User: How can a nanobody cover a site where broad aromatic side chains lie among prolines, charged groups and exposed backbone? The target is an archaeal cyclophilin TM1367-like domain-containing protein.

Target: MTGLRVHVGDEALTAAWVEGAPETRAALDAALPLSGDAHRWGDELYVDVPVAVGPEDASASVPVGAVAYWPAGPALCLFWGPTPASSGQEPRAASPVTLVGRLDDPDALAALDPPGGVSVRVERRD

Starting nanobody: DVQLVESGGGSVQAGGSLRLSCAASGRTSGVFFMAWFRQAPGKEREFVVAINLRKGITSYADSVKGRFTISVDNAKDTVYLQMNSLKPEDTAVYYCAALSLDKRTHNPTEYWGLGTQVTVSS

This is the structural model for those sequences.
């Protein structure tokens, strides 16, 4: 698995899978391509996914550029900055999420400033 | 708006049990997620448990797995937290939280209760 192509509206972004969370990564990969209208929550977008797995080394705190699975959605999340759950600049989910990837260029999402309702599509890169 | 009211807090000896309730009222049709957090003196607020009200999916912090159980009342938008085998380190103010989604805007809004004190003595 080399990575992901993430379309946010008309913009195409790329991400790399992380090495951790093998069960969650496999479940998400098997469900690709994924798509939906995203919800916006601070500097986060999330889209519902038809993937039901438990948390895997999950944390509420994630790095800028995180691609993460939210078991409580269930949803796939893209973070590029603080959310209403953050106390500073660090991205934070509403409840623990499993880190599965990193956007290559999270500043592209920040510049896009996508609204809630934006179309998101995620597919394998290659 | 959504109002969240916690109840059921109190004092108990180690090994005992308590049951917390969180009643949601107001514009609750969009509420899809409810959670319990707790905050001990001098510590950051920490996640305890969450439930997706539409799908029944639950998620527990490792420190409470096997001891705490979240459940939901079918008719009232009330969640319960059954806390068994309580330990002194469970002493905290317990806060209920909810996310409500307005499908028109696609932006969830979070709501918090005022909290209920739980004290576990050794």
């Amino acid at each position: 698995m080399t990575g992901l192509r993430v379309h946010v509206g008309d913009e195409a972004l790329t991400a790399a899978w992380v090495e951790g969370a093998p069960e969650t990564r496999a479940a998400l990969d098997a469900a690709l391509p994924l798509s939906g209208d995203a919800h916006r929550w601070g500097d986060e977008l999330y889209v519902d996914v038809p993937v039901a797995v438990g948390p895997e080394d999950a944390s509420a705190s994630v790095p800028v550029g995180a691609v993460a699975y939210w078991p409580a959605g269930p949803a796939l999340c893209l973070f590029w900055g603080p959310t209403p759950a953050s106390s500073g600049q660090e991205p934070r989910a509403a409840s623990p999420v499993t880190l599965v990837g990193r956007l290559d260029d999270p500043d592209a999402l920040a510049a896009l400033d996508p609204p809630g309702g934006v179309s998101v599509r995620v597919e394998r890169r290659d | 708006d959504v109002q969240l009211v916690e109840s059921g807090g109190g004092s108990v000896q180690a090994g005992g049990s308590l049951r917390l309730s969180c009643a949601a009222s107001g514009r609750t049709s969009g509420v899809f997620f409810m959670a319990w957090f707790r905050q001990a003196p001098g510590k950051e607020r920490e996640f305890v448990v969450a439930i997706n009200l539409r799908k029944g999916i639950t998620s527990y912090a490792d420190s409470v797995k096997g001891r705490f159980t979240i459940s939901v009342d079918n008719a009232k938008d009330t969640v319960y937290l059954q806390m068994n085998s309580l330990k002194p380190e469970d002493t905290a103010v317990y806060y209920c939280a909810a996310l409500s989604l307005d499908k028109r805007t696609h932006n969830p809004t979070e709501y918090w209760g005022l909290g209920t004190q739980v004290t576990v003595s050794s």

Reply: It has to bury nonpolar surface while leaving polar groups with partners. All structures and outcomes here are computed predictions, untested by experiment. Numbering runs sequentially along each chain.

At the start, the binder's CDR1 meets target W70, CDR2 lies along the target's A72 to P74 loop, and CDR3 covers target H39, R40, W41 and Y46. The best design so far serves as the baseline.

User: What does F32Y+L101T do?

Reply: It underperforms the baseline by a wide margin in silico. In CDR1, Y32 trades packing against target W70 for a hydrogen bond to target Y46. In CDR3, the shorter T101 hardly reaches target H39, and binder H106 swaps its backbone hydrogen bond to that histidine for packing. The new bond may not repay the lost nonpolar contact.

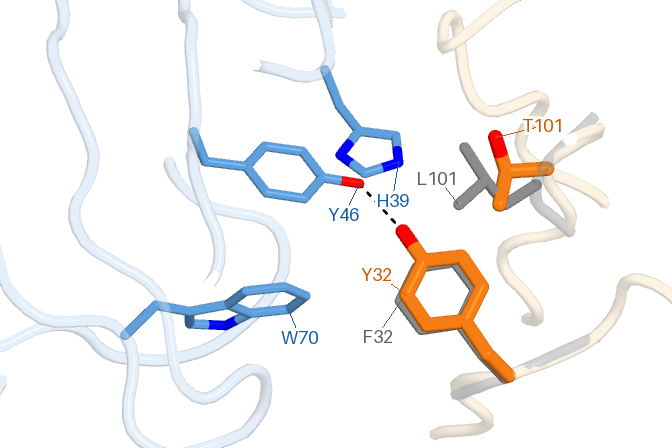
F32Y+L101T beside target H39, Y46 and W70, with old side chains gray, new ones orange and target residues blue. Dashes in these pictures mark polar contacts in a single prediction; the text counts only contacts that most of the models share.

User: And F33Y+P108W?

Reply: This design greatly underperforms in silico. In the baseline, F33 in CDR1 rests on target W70, A72 and S95, and P108 in CDR3 sits against target W41 and Y46. The mutant has no reliable predicted placement, so crowding by tryptophan is only a guess.

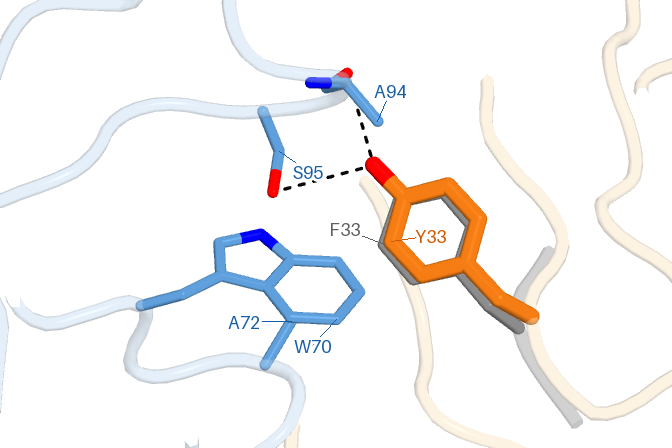
F33Y with target W70, A72, A94 and S95.

User: How about L99Y+P108L?

Reply: In silico, it underperforms severely. Both CDR3 residues originally touch target W41, and binder L99 also reaches target W70. The replacements are larger, but the complex is too uncertain to show their contacts.

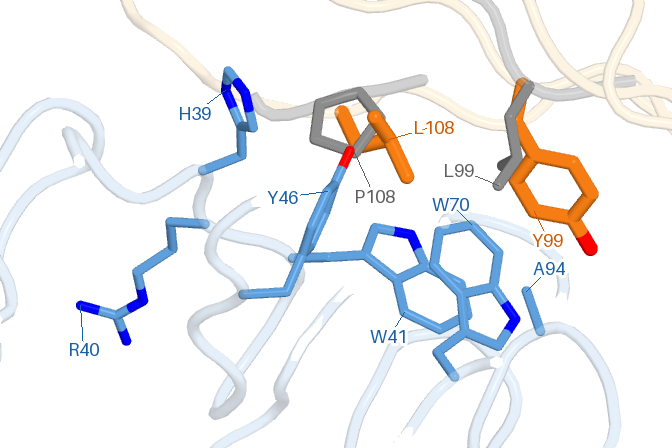
L99Y+P108L near target W41, Y46 and W70.

User: What happens with F33V+I57L?

Reply: The pair underperforms heavily in silico. Valine removes the ring lying against target W70, while leucine reshapes the CDR2 side chain that meets target P74. No dependable arrangement emerges to show which matters more.

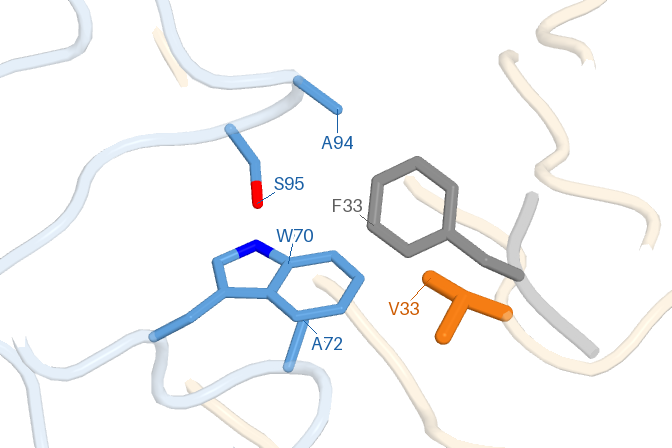
F33V facing target W70, A72 and S95.

User: And F33L+P108D?

Reply: It underperforms sharply in silico. Binder L33 keeps target W70 and A72 but loses S95. Binder D108 retains proline's packing partners and adds hydrogen bonds with target R40, W41 and Y46, while binder H106 loses its backbone bond to target H39. Burying a carboxylate among aromatic rings may cost more than those bonds return, though F33L could also be responsible.

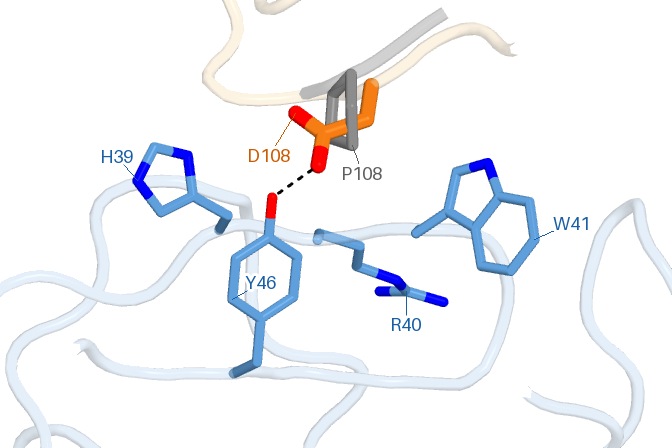
P108D among target R40, W41 and Y46.

User: What about L99V+N107R?

Reply: This CDR3 design underperforms by a long way in silico. Valine shortens the side chain spanning target W41 and W70, and arginine brings a positive charge where asparagine touched target R40. Poorer packing and repulsion are plausible, but there is no trustworthy structure to confirm either.

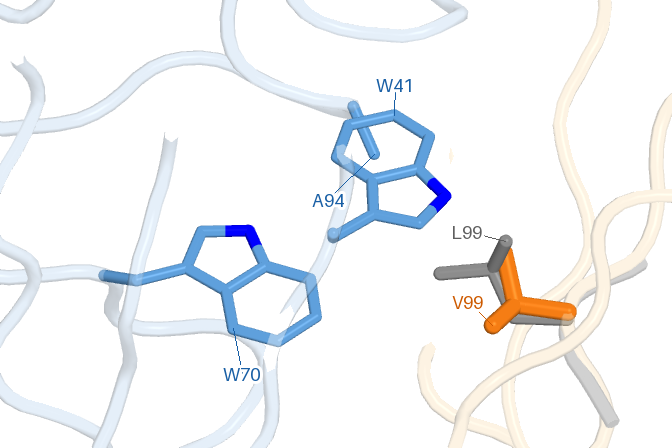
L99V with target W41, W70 and A94.

User: How does F33V+P108L fare?

Reply: It greatly underperforms in silico. The mutations alter the contacts with target W70, W41 and Y46 at once, and the binder's position is left unresolved. Neither mutation has appeared alone, so the blame cannot be divided.

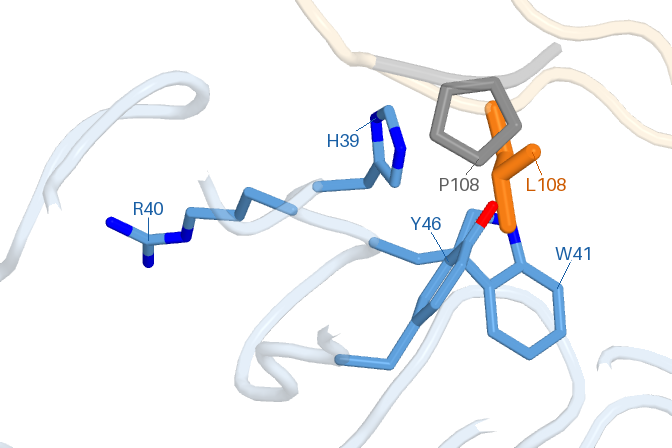
P108L beside target R40, W41 and Y46.

User: And F33P+P108G?

Reply: In silico, this underperforms drastically, with no reliable docking. Proline removes the aromatic ring beside target W70, and glycine leaves no side chain for target W41 and Y46. Both could also change the shape of their loops.

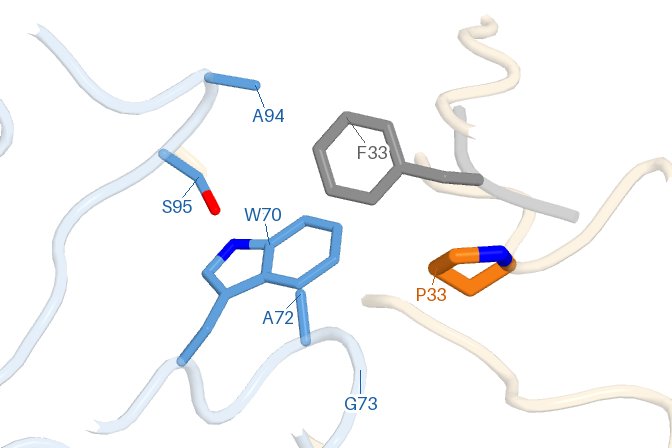
F33P near target W70, A72 and S95.

User: What comes of N107W+P108W?

Reply: The design underperforms by a large margin in silico. Adjacent tryptophans replace compact residues facing target R40, W41 and Y46. They may not fit, although the prediction is too uncertain to place them.

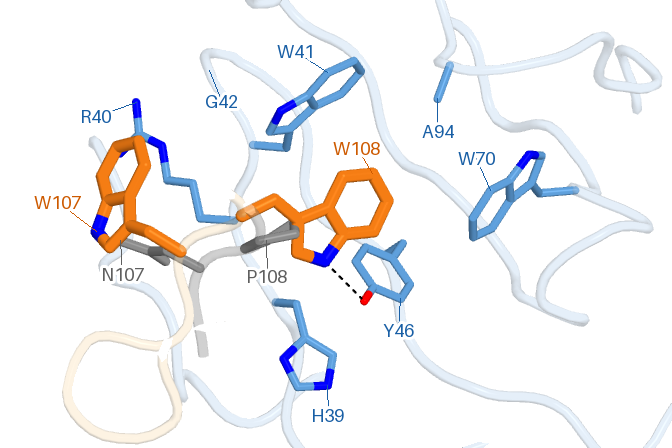
N107W+P108W with target R40, W41 and Y46.

User: What about S59L+P108V?

Reply: It outperforms the baseline in silico, and both mutations carry forward. In CDR2, L59 packs against target P55, which serine only grazed. Binder V108 keeps target W41 and Y46 and adds a backbone-to-backbone hydrogen bond with target R40. Unlike proline, valine has a backbone NH to donate, and it is still compact and nonpolar.

Binder L99 also gains target A94, while binder H106 replaces its backbone bond to target H39 with side-chain hydrogen bonding and packing. The credit belongs to the pair.

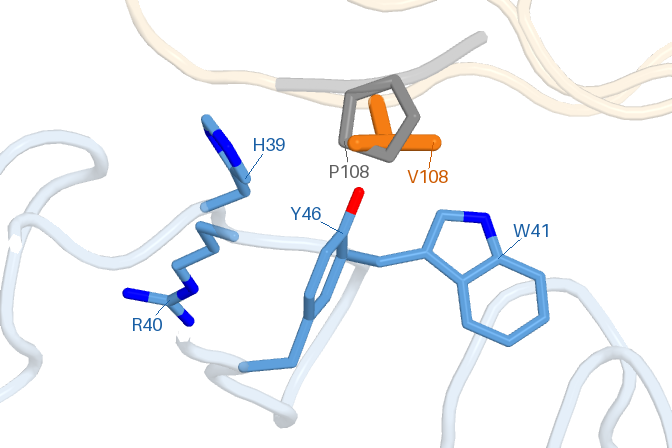
P108V beside target H39, R40, W41 and Y46.

User: How does N52D+I57L compare with that baseline?

Reply: It underperforms strongly in silico. Binder N52 hydrogen-bonds to the backbone of target A72 and G73, whereas D52 scarcely meets them, and binder L57 only brushes target P71 and P74. Binder K55 gains a bond to the target's G73 backbone. Aspartate lacks asparagine's donor group, and its charge may sit poorly near backbone carbonyls.

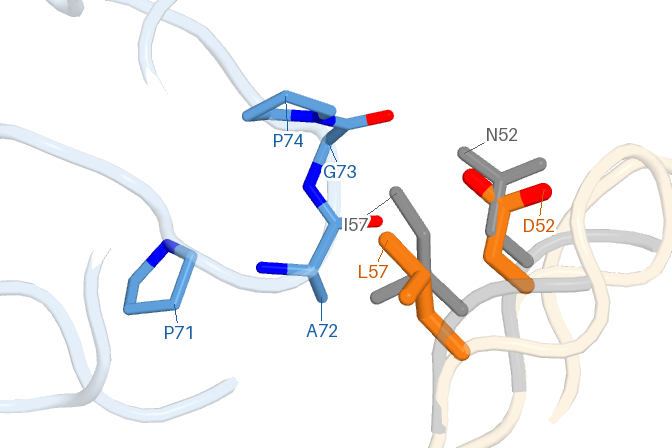
N52D+I57L along target P71, A72, G73 and P74.

User: And K55V+H106G?

Reply: This one underperforms in silico. In CDR2, V55 largely loses lysine's contact with target P74. In CDR3, G106 preserves the backbone bond with target R40 but gives up target H39, G116 and G117. Binder F33 and L99 also lose target A72 and A94, respectively, so thinner packing is a likely cause.

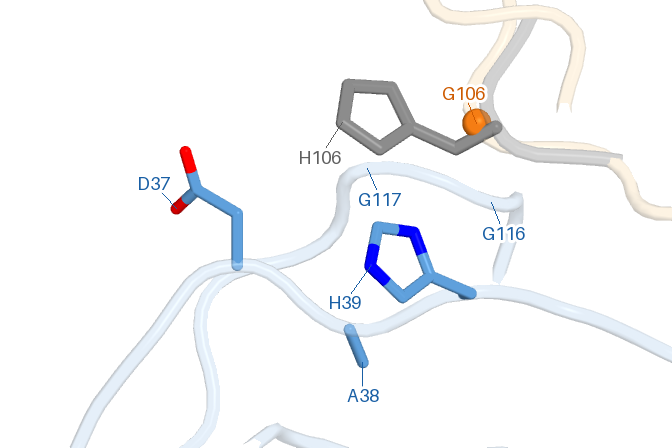
H106G near target H39, G116 and G117.

User: What does H106N+V108K do?

Reply: In silico, it underperforms severely. Binder N106 keeps histidine's packing but not its hydrogen bond to target H39, and binder F33 loses target S95. Binder K108 retains valine's contacts and adds a salt bridge to the target's E44. As with aspartate, a charge beside target W41 and Y46 may be costly to strip of water.

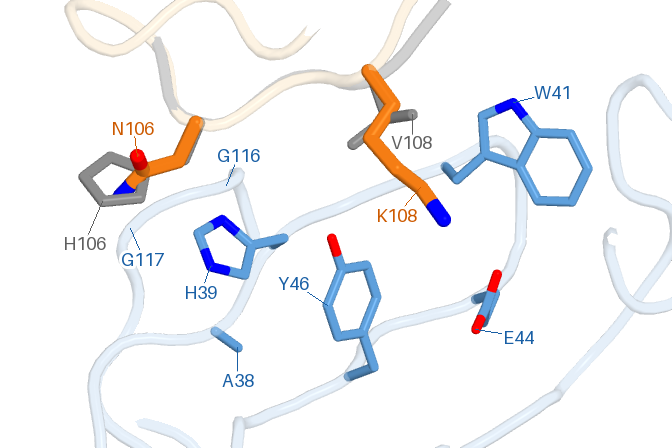
H106N+V108K with target H39, W41, E44 and Y46.

User: How about L59E+L101Y?

Reply: The pair underperforms heavily in silico. Binder E59 shifts from target P55 to P71 and A72, bringing charge to a largely nonpolar patch. Binder Y101 still touches target H39, but binder H106 loses both its bond and its packing there, perhaps displaced by the larger ring.

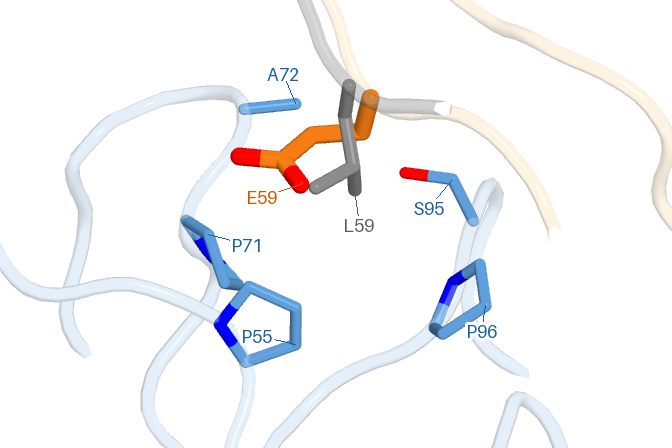
L59E among target P55, P71, A72 and P96.

User: And F33Y+K55R?

Reply: It underperforms the baseline in silico. Binder Y33 keeps target W70 and A72 and turns its contact with target S95 into a hydrogen bond, while binder R55 drifts almost clear of target P74. The contacts do not settle which mutation causes the decline.

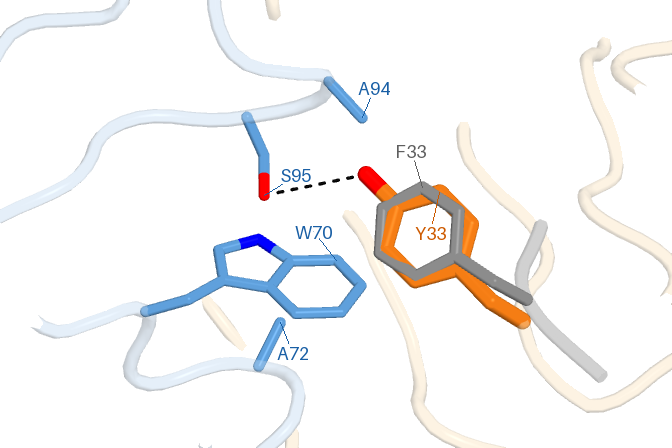
F33Y beside target W70, A72 and S95.

User: What happens with K103E+E110M?

Reply: This CDR3 design outperforms in silico and becomes the baseline. Binder E110 already touches target W41, and M110 extends that packing to target P84 and A85. A flexible nonpolar chain plausibly suits this patch better than a carboxylate. Binder position 103 has no lasting target contact before or after, but its charge reversal could still contribute. Binder I57 also shifts from target P74 to A72.

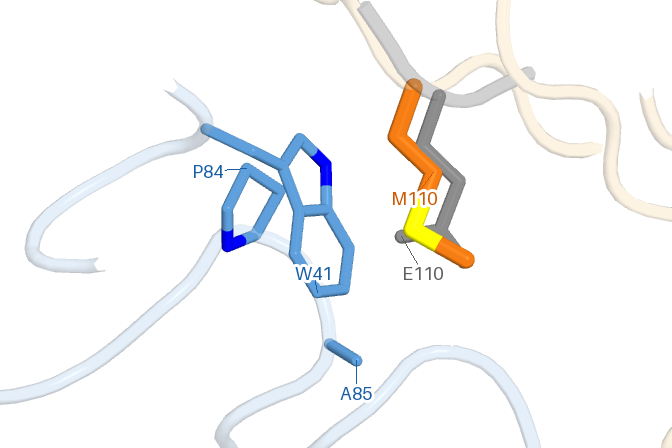
E110M with target W41, P84 and A85.

User: What about V31I+L59S?

Reply: It roughly matches the baseline in silico and is not kept. Position 31 in CDR1 makes no stable contact either way. Binder S59 gives up leucine's packing, which by now covers target P55 and P96. Binder F33 and L99 lose some contacts too, while binder K55 picks up target P74. The contacts do not explain the tie, but leucine at binder position 59 appears dispensable here.

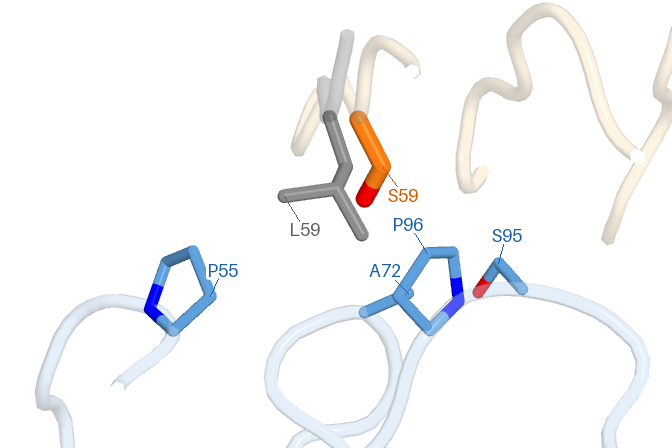
L59S near target P55, A72, S95 and P96.

User: And N52L+L59F?

Reply: In silico it is about level with the baseline, which stays. Binder L52 replaces asparagine's hydrogen bonds with packing against target A72, and binder F59 settles on target P71 and A72. Binder I57 loses target A72, while the binder's framework F37 gains target A94. Nonpolar contact may compensate for the missing bonds.

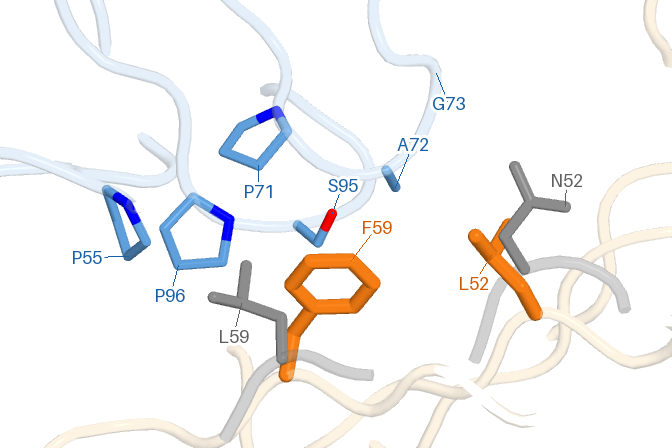
N52L+L59F beside target P55, P71, A72 and G73.

User: Which design is best overall?

Reply: The one carrying S59L+K103E+P108V+E110M, which far outperforms the start in silico and has a confidently predicted interface.

Its sequence: DVQLVESGGGSVQAGGSLRLSCAASGRTSGVFFMAWFRQAPGKEREFVVAINLRKGITLYADSVKGRFTISVDNAKDTVYLQMNSLKPEDTAVYYCAALSLDERTHNVTMYWGLGTQVTVSS

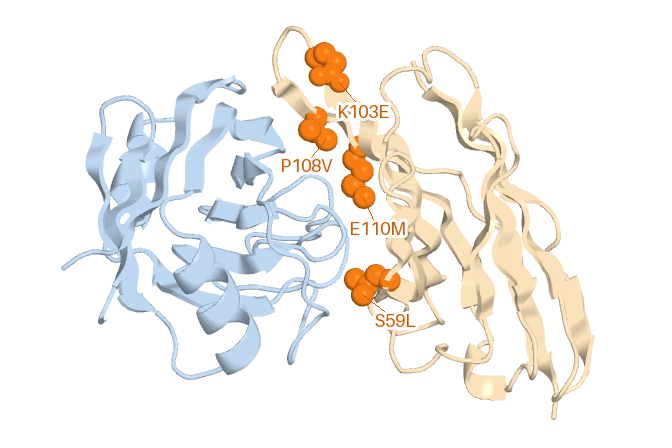
The whole final complex, with the target pale blue, the binder pale orange and side chains that differ from the start as orange spheres.

User: What does this target want from a binder?

Reply: The predictions favor nonpolar cover for its aromatic residues: binder F32 and F33 on target W70, L99 across target W41 and W70, compact V108 on target W41 and Y46, and M110 reaching target W41, P84 and A85. Alongside these, binder L101 and H106 hold target H39, and the backbones of binder H106 and V108 pair with target R40. From the binder's framework, F47 meets target S95 and P96, and E44 forms a salt bridge with target R92.

CDR2 looks more tolerant, accepting some uncharged alternatives at 52 and 59. The predictions disfavor designs that put acids at those binder positions, put charge or bulk at 108, or replace F32, F33, L99, L101 or H106. Because the mutations all come in pairs, each single-position preference remains an inference.